Scientist: The target is a sporulation protein from Bacillaceae, possibly a single domain of it: MILRKYMSILGIGSAQIDLILNKEEFSPGECVKGYFLIKGGVIEQQLKRIDCDLVAADLSAGSEGVLETANILTSKQIQADEQNRIDFVFRLPLNLTESNEERSYFFNTRLVFDEGVISKDQDFITVVKGD

The starting binder is a nanobody: EVQLVESGGGLVQPGGSLTLSCAASGSYSSNTIFAWYRQAPGKKRELVAEIRTLGTAGYMDSVKGRFTISRDNAKNSVYLQMNSLRAEDTAVYYCAAFIFVSPDDGLEHWGQGTLVTVSS

In silico complex, binder last:
């Protein structure tokens, strides 16, 4: 138990998060829907929050910018090997530029625990012309 | 819960200006997006402007360059500066707050609306 706790503090065997989206293409202003799938690690962990950023990457300039941040506060206890589902909704900004060869969008997800351990996930989306 | 109270509507001549104010009160999160919508008689309510959690503003095409949304966190207020007003801007304007929480898809809060009339 103590060794496993030290390994989890170092991020070894910690709970993992994955953002599952219902589709890959979205229009500006559209609600992106899906869920976070959280798979418990080797020990019980106290979840503090989930951070989810919408990021735009400009490949020609080699830069990234955070367009929007969502912080989901939770006090949920994640048991070892437990699977949990937390519904996700994120309304895209109204004036997004369409995706192309040089402009990409993705969600950066961080699962934050009381001990400061962080589990990360990254999920790409395609922004298409709205009607 | 969030409560929204609009003010600043009225009668104005074409080419004139108005500032709409929305006082927000109650409990809301940092995930709150504020927006102005409008609804003219016989038309659908449409999104006019929004201000995102990081301060980025978005506008519908027909008001870009004429309207400016802003936010004063110290006063818990959201503003819509409307310049170069046209007859087609006549509508009831609504302040809205969209609170984004995981277990409950998109909470919406609306003000009562304030009438803007653009007429000579």
């Amino acid at each position: 138990m103590i060794l496993r706790k030290y390994m989890s503090i170092l991020g070894i065997g910690s709970a993992q998060i994955d953002l599952i989206l219902n589709k890959e293409e979205f229009s500006p202003g559209e609600c992106v829907k899906g869920y976070f799938l959280i798979k418990g690690g080797v020990i019980e962990q106290q979840l503090k929050r989930i951070d989810c950023d919408l990021v735009a990457a400009d490949l020609s300039a080699g830069s990234e910018g955070v367009l929007e941040t969502a912080n989901i506060l939770t006090s949920k206890q994640i048991q070892a090997d437990e699977q949990n589902r937390i519904d996700f909704v994120f309304r895209l900004p109204l004036n997004l530029t369409e995706s192309n060869e040089e402009r990409s969008y993705f969600f950066n997800t961080r699962l934050v625990f009381d001990e400061g351990v962080i589990s990360k996930d990254q999920d790409f989306i395609t922004v298409v012309k709205g009607d | 819960e969030v409560q929204l109270v609009e003010s600043g509507g009225g009668l104005v001549q074409p080419g004139g200006s108005l500032t709409l104010s929305c006082a927000a009160s109650g409990s809301y999160s940092s995930n709150t997006i504020f927006a102005w919508y409008r609804q003219a008689p016989g038309k659908k309510r449409e999104l006019v402007a929004e201000i995102r959690t990081l301060g980025t503003a978005g506008y519908m095409d027909s008001v870009k360059g004429r309207f400016t949304i802003s936010r004063d966190n110290a006063k818990n207020s959201v503003y819509l500066q409307m310049n170069s007003l046209r007859a087609e801007d006549t509508a009831v304007y609504y302040c809205a707050a969209f609170i984004f929480v995981s277990p409950d898809d998109g909470l919406e809060h609306w003000g009562q609306g304030t009438l803007v009339t653009v007429s000579s």

With each chain numbered sequentially, how does it sit?

Colleague: It lies across the target's strands and an adjoining loop. In the binder's CDR2, R52, T53 and L54 gather around target E68, E50 forms a salt bridge with target R91, and the Y59 backbone hydrogen-bonds to target N95. N31 in CDR1 meets target A70 and N71, F100 in CDR3 rests on target A70 and F90, and framework L47 touches target L94. All structures and effects on binding here come from a predictive model, not from laboratory measurement.

Scientist: Each step is compared with the parent, the best design so far. What does binder L54→Y do?

Colleague: It underperforms badly in silico. Leucine lies against target E68, whereas the tyrosine variant has no reliable placement. The larger ring may not fit there.

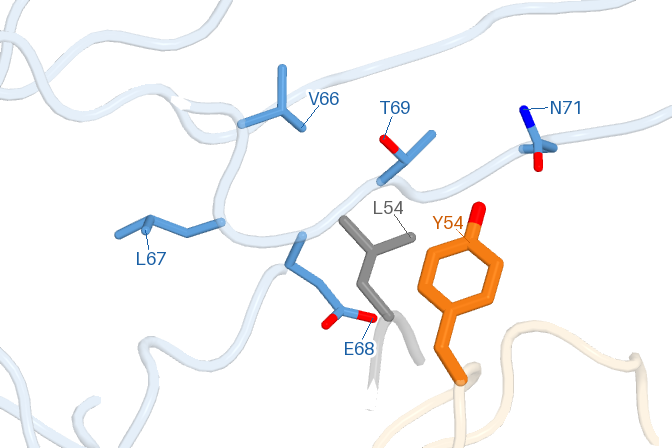
Binder L54→Y beside target V66, E68 and T69, with the old side chain gray, the new one orange and target residues blue. Only one of the repeated predictions is pictured each time, with dashes for its possible hydrogen bonds; the text follows the consensus of the predictions, so the two can differ.

Scientist: What about F100→G?

Colleague: It ties with the parent in silico and is not kept. The ring's contacts with target A70 and F90 go, and binder R52 and T53 lose contacts with target E68. Possibly in compensation, glycine makes a backbone hydrogen bond with target R91, and binder V101 settles against target A70, F88 and F90.

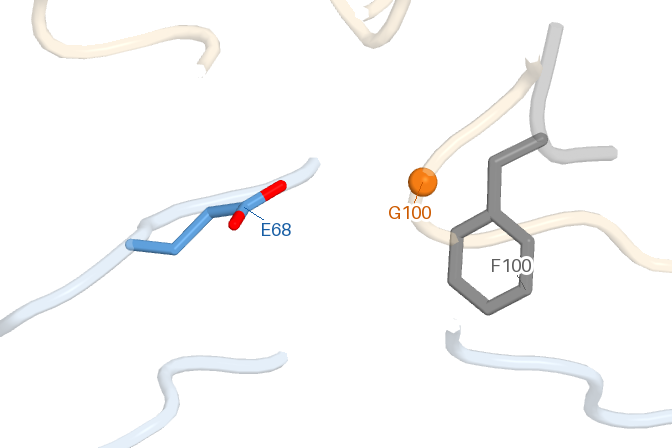
Binder F100→G with target E68, the old binder laid onto the new pose.

Scientist: And R52→S?

Colleague: That underperforms in silico. Arginine forms a salt bridge with target E68, touches target P93 and hydrogen-bonds to the backbone of target R91, despite their like charges. Serine is probably too short to do the same, and its pose is uncertain.

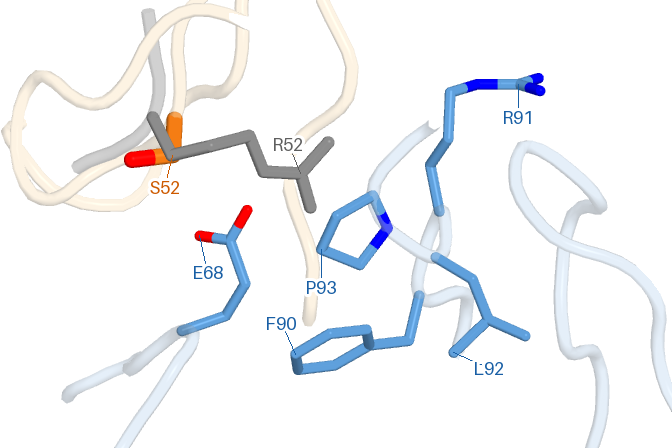
Binder R52→S near target E68, R91 and P93.

Scientist: How does L54→Y/G58→F fare?

Colleague: In silico it underperforms by a wide margin, with no dependable pose. In the parent, L54 meets target E68 and G58 grazes target L94 and N95. The tyrosine alone is already very costly, so the phenylalanine's effect is unknown.

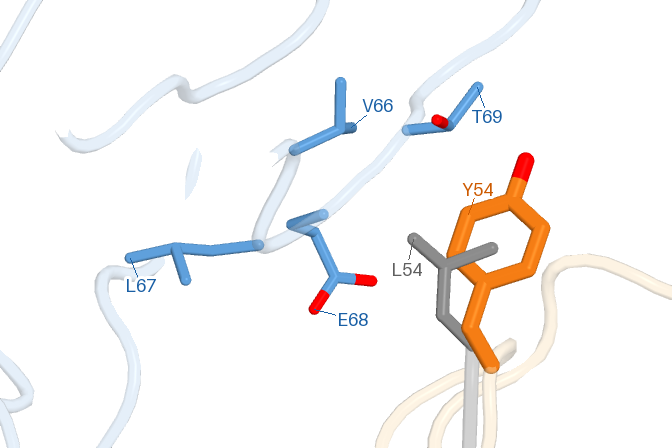
Binder L54→Y near target V66 through T69, the variant laid onto the parent's pose.

Scientist: What happens with F100→L?

Colleague: It outperforms the parent in silico and is carried forward. Leucine keeps the contacts with target A70 and F90 and also reaches target E68. A branched hydrophobic side chain may fit between these strands more easily than a flat ring.

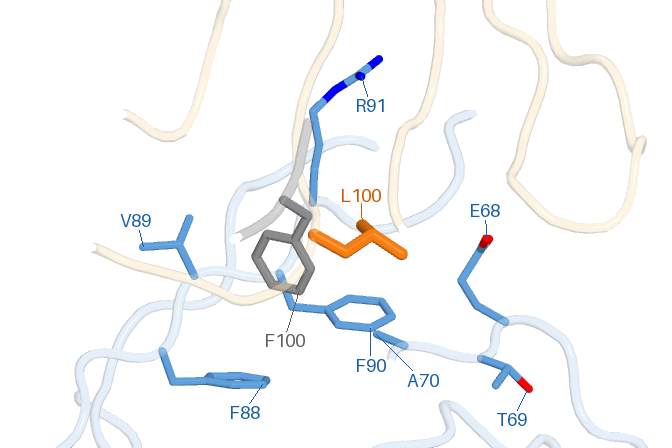
Binder F100→L among target E68, A70 and F90.

Scientist: And next door, V101→Y?

Colleague: This one underperforms in silico. Valine sits in a hydrophobic patch formed by target F36, A70, I72, F88 and F90. Tyrosine keeps only I72 and F88 of these, while reaching target D87 and hydrogen-bonding to its backbone. That bond apparently does not repay the lost packing.

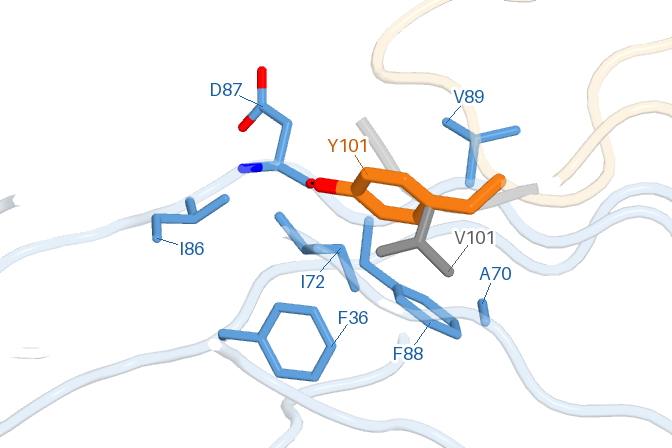
Binder V101→Y near target F36, I72, D87 and F88.

Scientist: What does L100→M give?

Colleague: A draw in silico, so leucine stays. Methionine holds target E68 and F90 but loses A70. Elsewhere, binder Y37 gains a hydrogen bond to target R91 and binder L54 meets target T69, which may balance the loss.

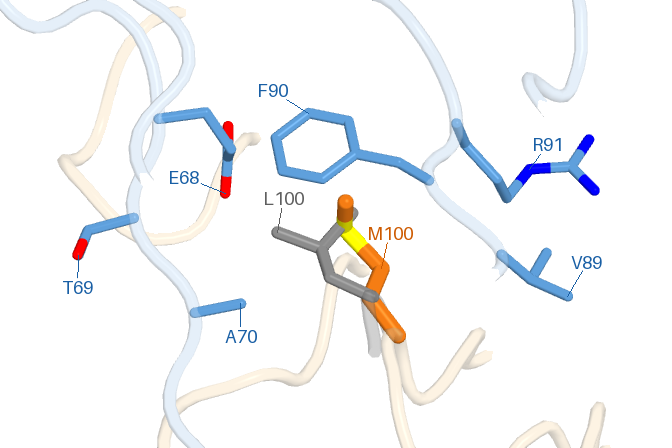
Binder L100→M beside target E68, A70 and F90.

Scientist: How about R52→G?

Colleague: It underperforms heavily in silico. Glycine hardly reaches target E68, giving up arginine's salt bridge there and its hydrogen bonds to the backbone of target R91 and L92. Binder T53 loses packing against target E68, and binder Y59 its bond to target N95. New contacts from binder Y37 and E50 seem insufficient to compensate.

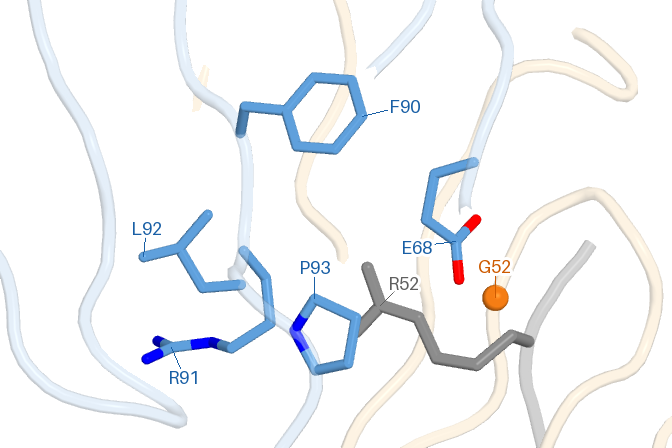
Binder R52→G with target E68, R91, L92 and P93.

Scientist: And V101→L?

Colleague: In silico it outperforms the parent and replaces it. Leucine retains target A70, I72 and F88, trades F36 and F90 for C52 and N71, and forms a backbone-to-backbone hydrogen bond with target V89. Binder D105 also gains a salt bridge with target K33. The slightly longer side chain may seat the loop better along the strand.

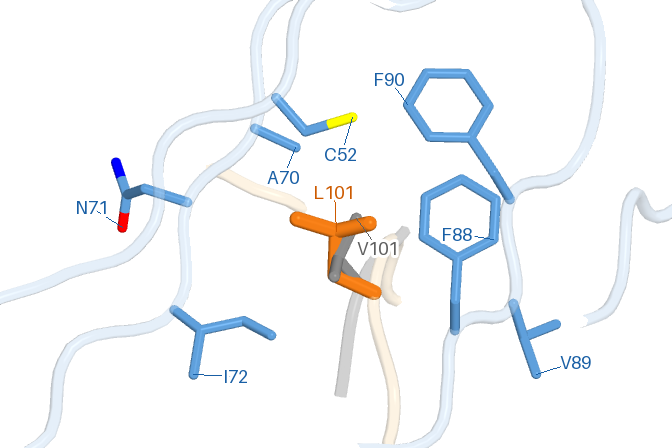
Binder V101→L among target C52, I72, F88 and V89.

Scientist: What comes of R52→G/L107→Y?

Colleague: The pair outperforms the parent in silico, and both changes are kept. Glycine again gives up arginine's bonds, but tyrosine lies against target C31 and V89, where leucine has no lasting contact. Binder I33, E50 and L54 gain contacts with target E68, P93 and V66 respectively, while binder D105 loses its salt bridge.

Scientist: How does that square with R52→G alone?

Colleague: Perhaps a more broadly anchored CDR3 lets neighbouring residues close into the space arginine leaves. But the parent also differs, now carrying L101, and the tyrosine is not seen alone, so neither change can take the credit.

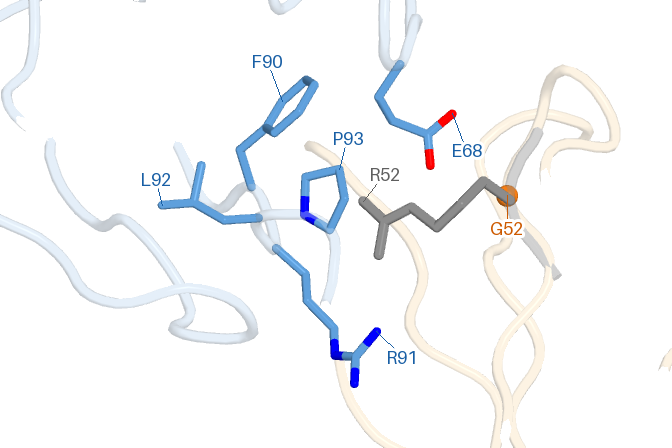
Binder R52→G beside target E68 and F90 through P93.

Scientist: What about F98→K/I99→D?

Colleague: It underperforms severely in silico, with no trustworthy pose. In the parent, F98 lies against target R91 and I99 brushes target V89. Lysine could repel that arginine, and aspartate could be costly to bury, but their effects cannot be separated.

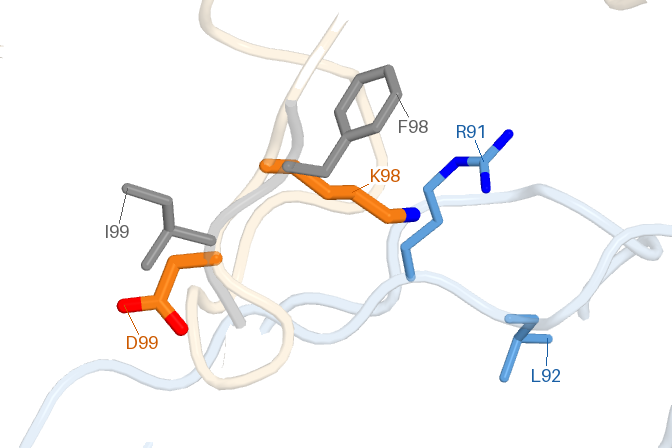
Binder F98→K/I99→D near target R91 and L92, the variant laid onto the parent's pose.

Scientist: And Y59→F?

Colleague: It comes out level in silico, and tyrosine stays. The hydrogen bond to target N95 uses the binder's backbone and survives, which suggests the hydroxyl matters little.

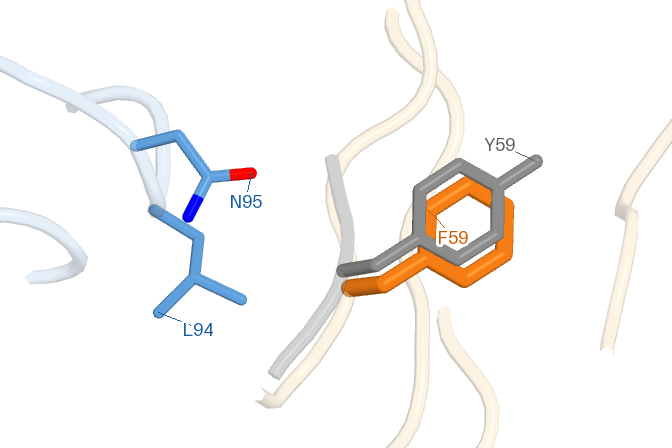
Binder Y59→F beside target L94 and N95.

Scientist: What does D104→E do?

Colleague: It roughly matches the parent in silico and is not adopted. Aspartate only skims target V89, while the longer glutamate forms a salt bridge with target K33. Such bridges often add little when water competes for the charges, which may apply here.

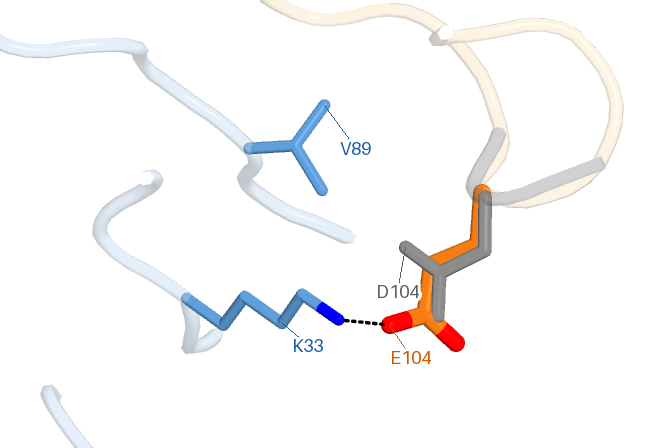
Binder D104→E with target K33 and V89.

Scientist: How does L100→N/L101→F compare?

Colleague: It is about even in silico, so both leucines remain. Asparagine loses target E68 and A70 but keeps F90 and hydrogen-bonds to the backbone of target R91. Phenylalanine preserves leucine's contacts, including the backbone bond with target V89, and adds target C52 and F90. Gains and losses may cancel.

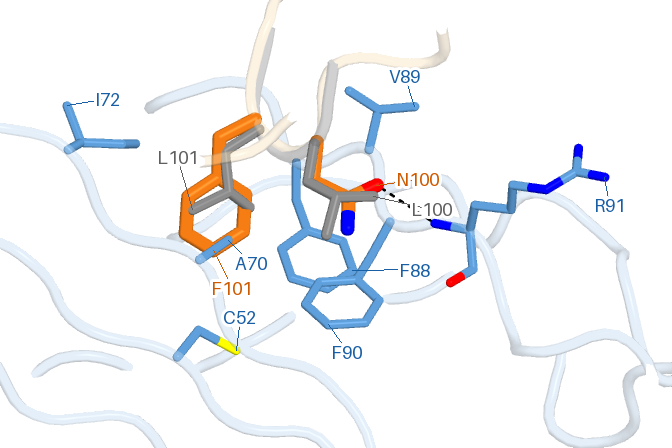
Binder L100→N/L101→F among target C52, A70, F88, F90 and R91.

Scientist: And E50→W/L100→P?

Colleague: In silico the variant greatly underperforms, and its placement is unresolved. Tryptophan removes the charge that pairs with target R91 and adds bulk near target P93 and L94. Proline replaces a leucine touching target E68, A70, F90 and R91, and may distort the loop. Either could be responsible.

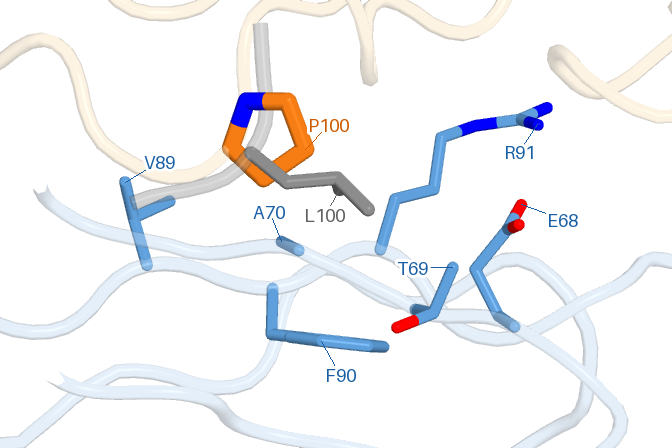
Binder L100→P near target E68, A70, F90 and R91, the variant laid onto the parent's pose.

Scientist: What happens with E50→D/T53→Y?

Colleague: It underperforms sharply in silico, again without a reliable pose. Aspartate keeps the charge but may fall short of target R91. Tyrosine replaces a threonine that hydrogen-bonds to target E68 and the backbone of target T69. This step alone cannot apportion the loss.

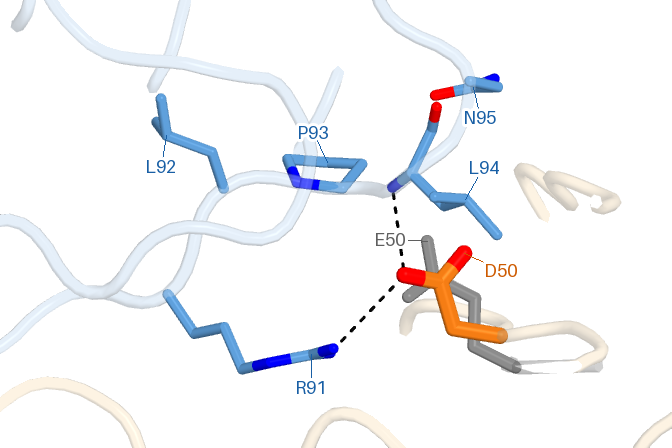
Binder E50→D beside target R91, P93 and L94.

Scientist: How about N31→I/I33→E?

Colleague: That underperforms by a long way in silico, and no clear pose emerges. Isoleucine cannot reproduce asparagine's side-chain hydrogen bond to the backbone of target N71. Binder I33 lies against target E68 and R91, so glutamate there might be repelled by the former. Both explanations are tentative.

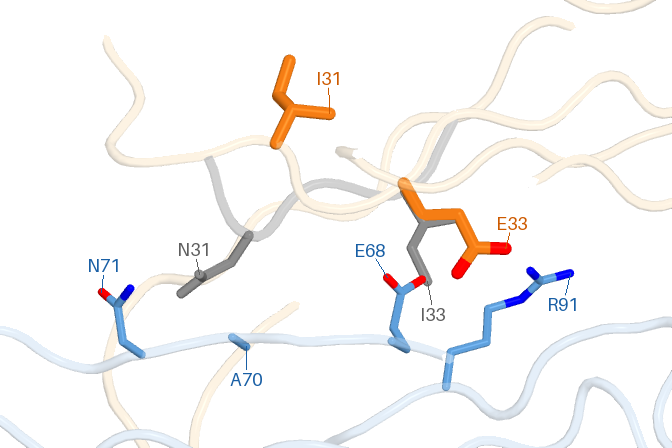
Binder N31→I/I33→E near target E68, A70, N71 and R91, the variant laid onto the parent's pose.

Scientist: And T53→Y on its own?

Colleague: It underperforms drastically in silico. Of threonine's contacts, only the bond from its backbone to target E68 survives. The packing there and the side-chain bonds to target E68 and T69 vanish, and binder E50 loses contact with target P93. A small hydroxyl-bearing residue seems to suit this spot, and this change could by itself account for the E50→D/T53→Y result.

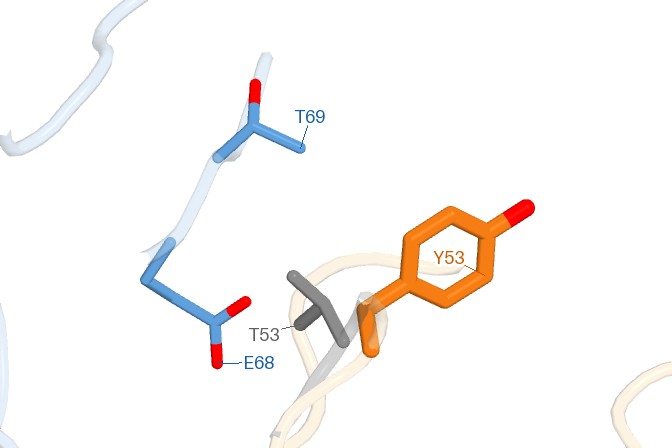
Binder T53→Y beside target E68 and T69.

Scientist: Which design comes out best overall?

Colleague: The one carrying R52→G/F100→L/V101→L/L107→Y, which far outperforms the start in silico and has a confidently predicted interface. Its sequence is: EVQLVESGGGLVQPGGSLTLSCAASGSYSSNTIFAWYRQAPGKKRELVAEIGTLGTAGYMDSVKGRFTISRDNAKNSVYLQMNSLRAEDTAVYYCAAFILLSPDDGYEHWGQGTLVTVSS

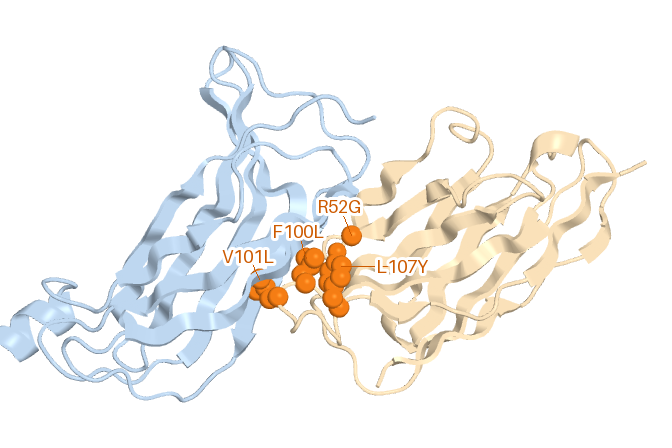
The whole final complex, with the target pale blue, the binder pale orange and side chains that differ from the start as orange spheres.

Scientist: So what does this target want from a binder?

Colleague: The predictions favor a hydrophobic CDR3 over the target's strands. Binder L100 covers target A70 and F90, and binder L101 fills the patch around target I72 and F88 while pairing its backbone with target V89, though asparagine and phenylalanine together do about as well. Aromatic binder residues F98 and Y107 extend the surface to target R91 and C31.

Beside that, they favor precise polar contacts: binder E50 with target R91, and binder T53 with target E68 and T69, flanked by binder I33 and L54. Glycine at binder position 52 is favored only in the design that also has L101 and Y107; in earlier parents, shortening the arginine hurts.

They argue against tyrosine at binder positions 53, 54 and 101 and, less certainly because the changes come paired, against new charges at 33, 98 and 99 or proline at 100. Conservative swaps at binder positions 59 and 104 make little predicted difference.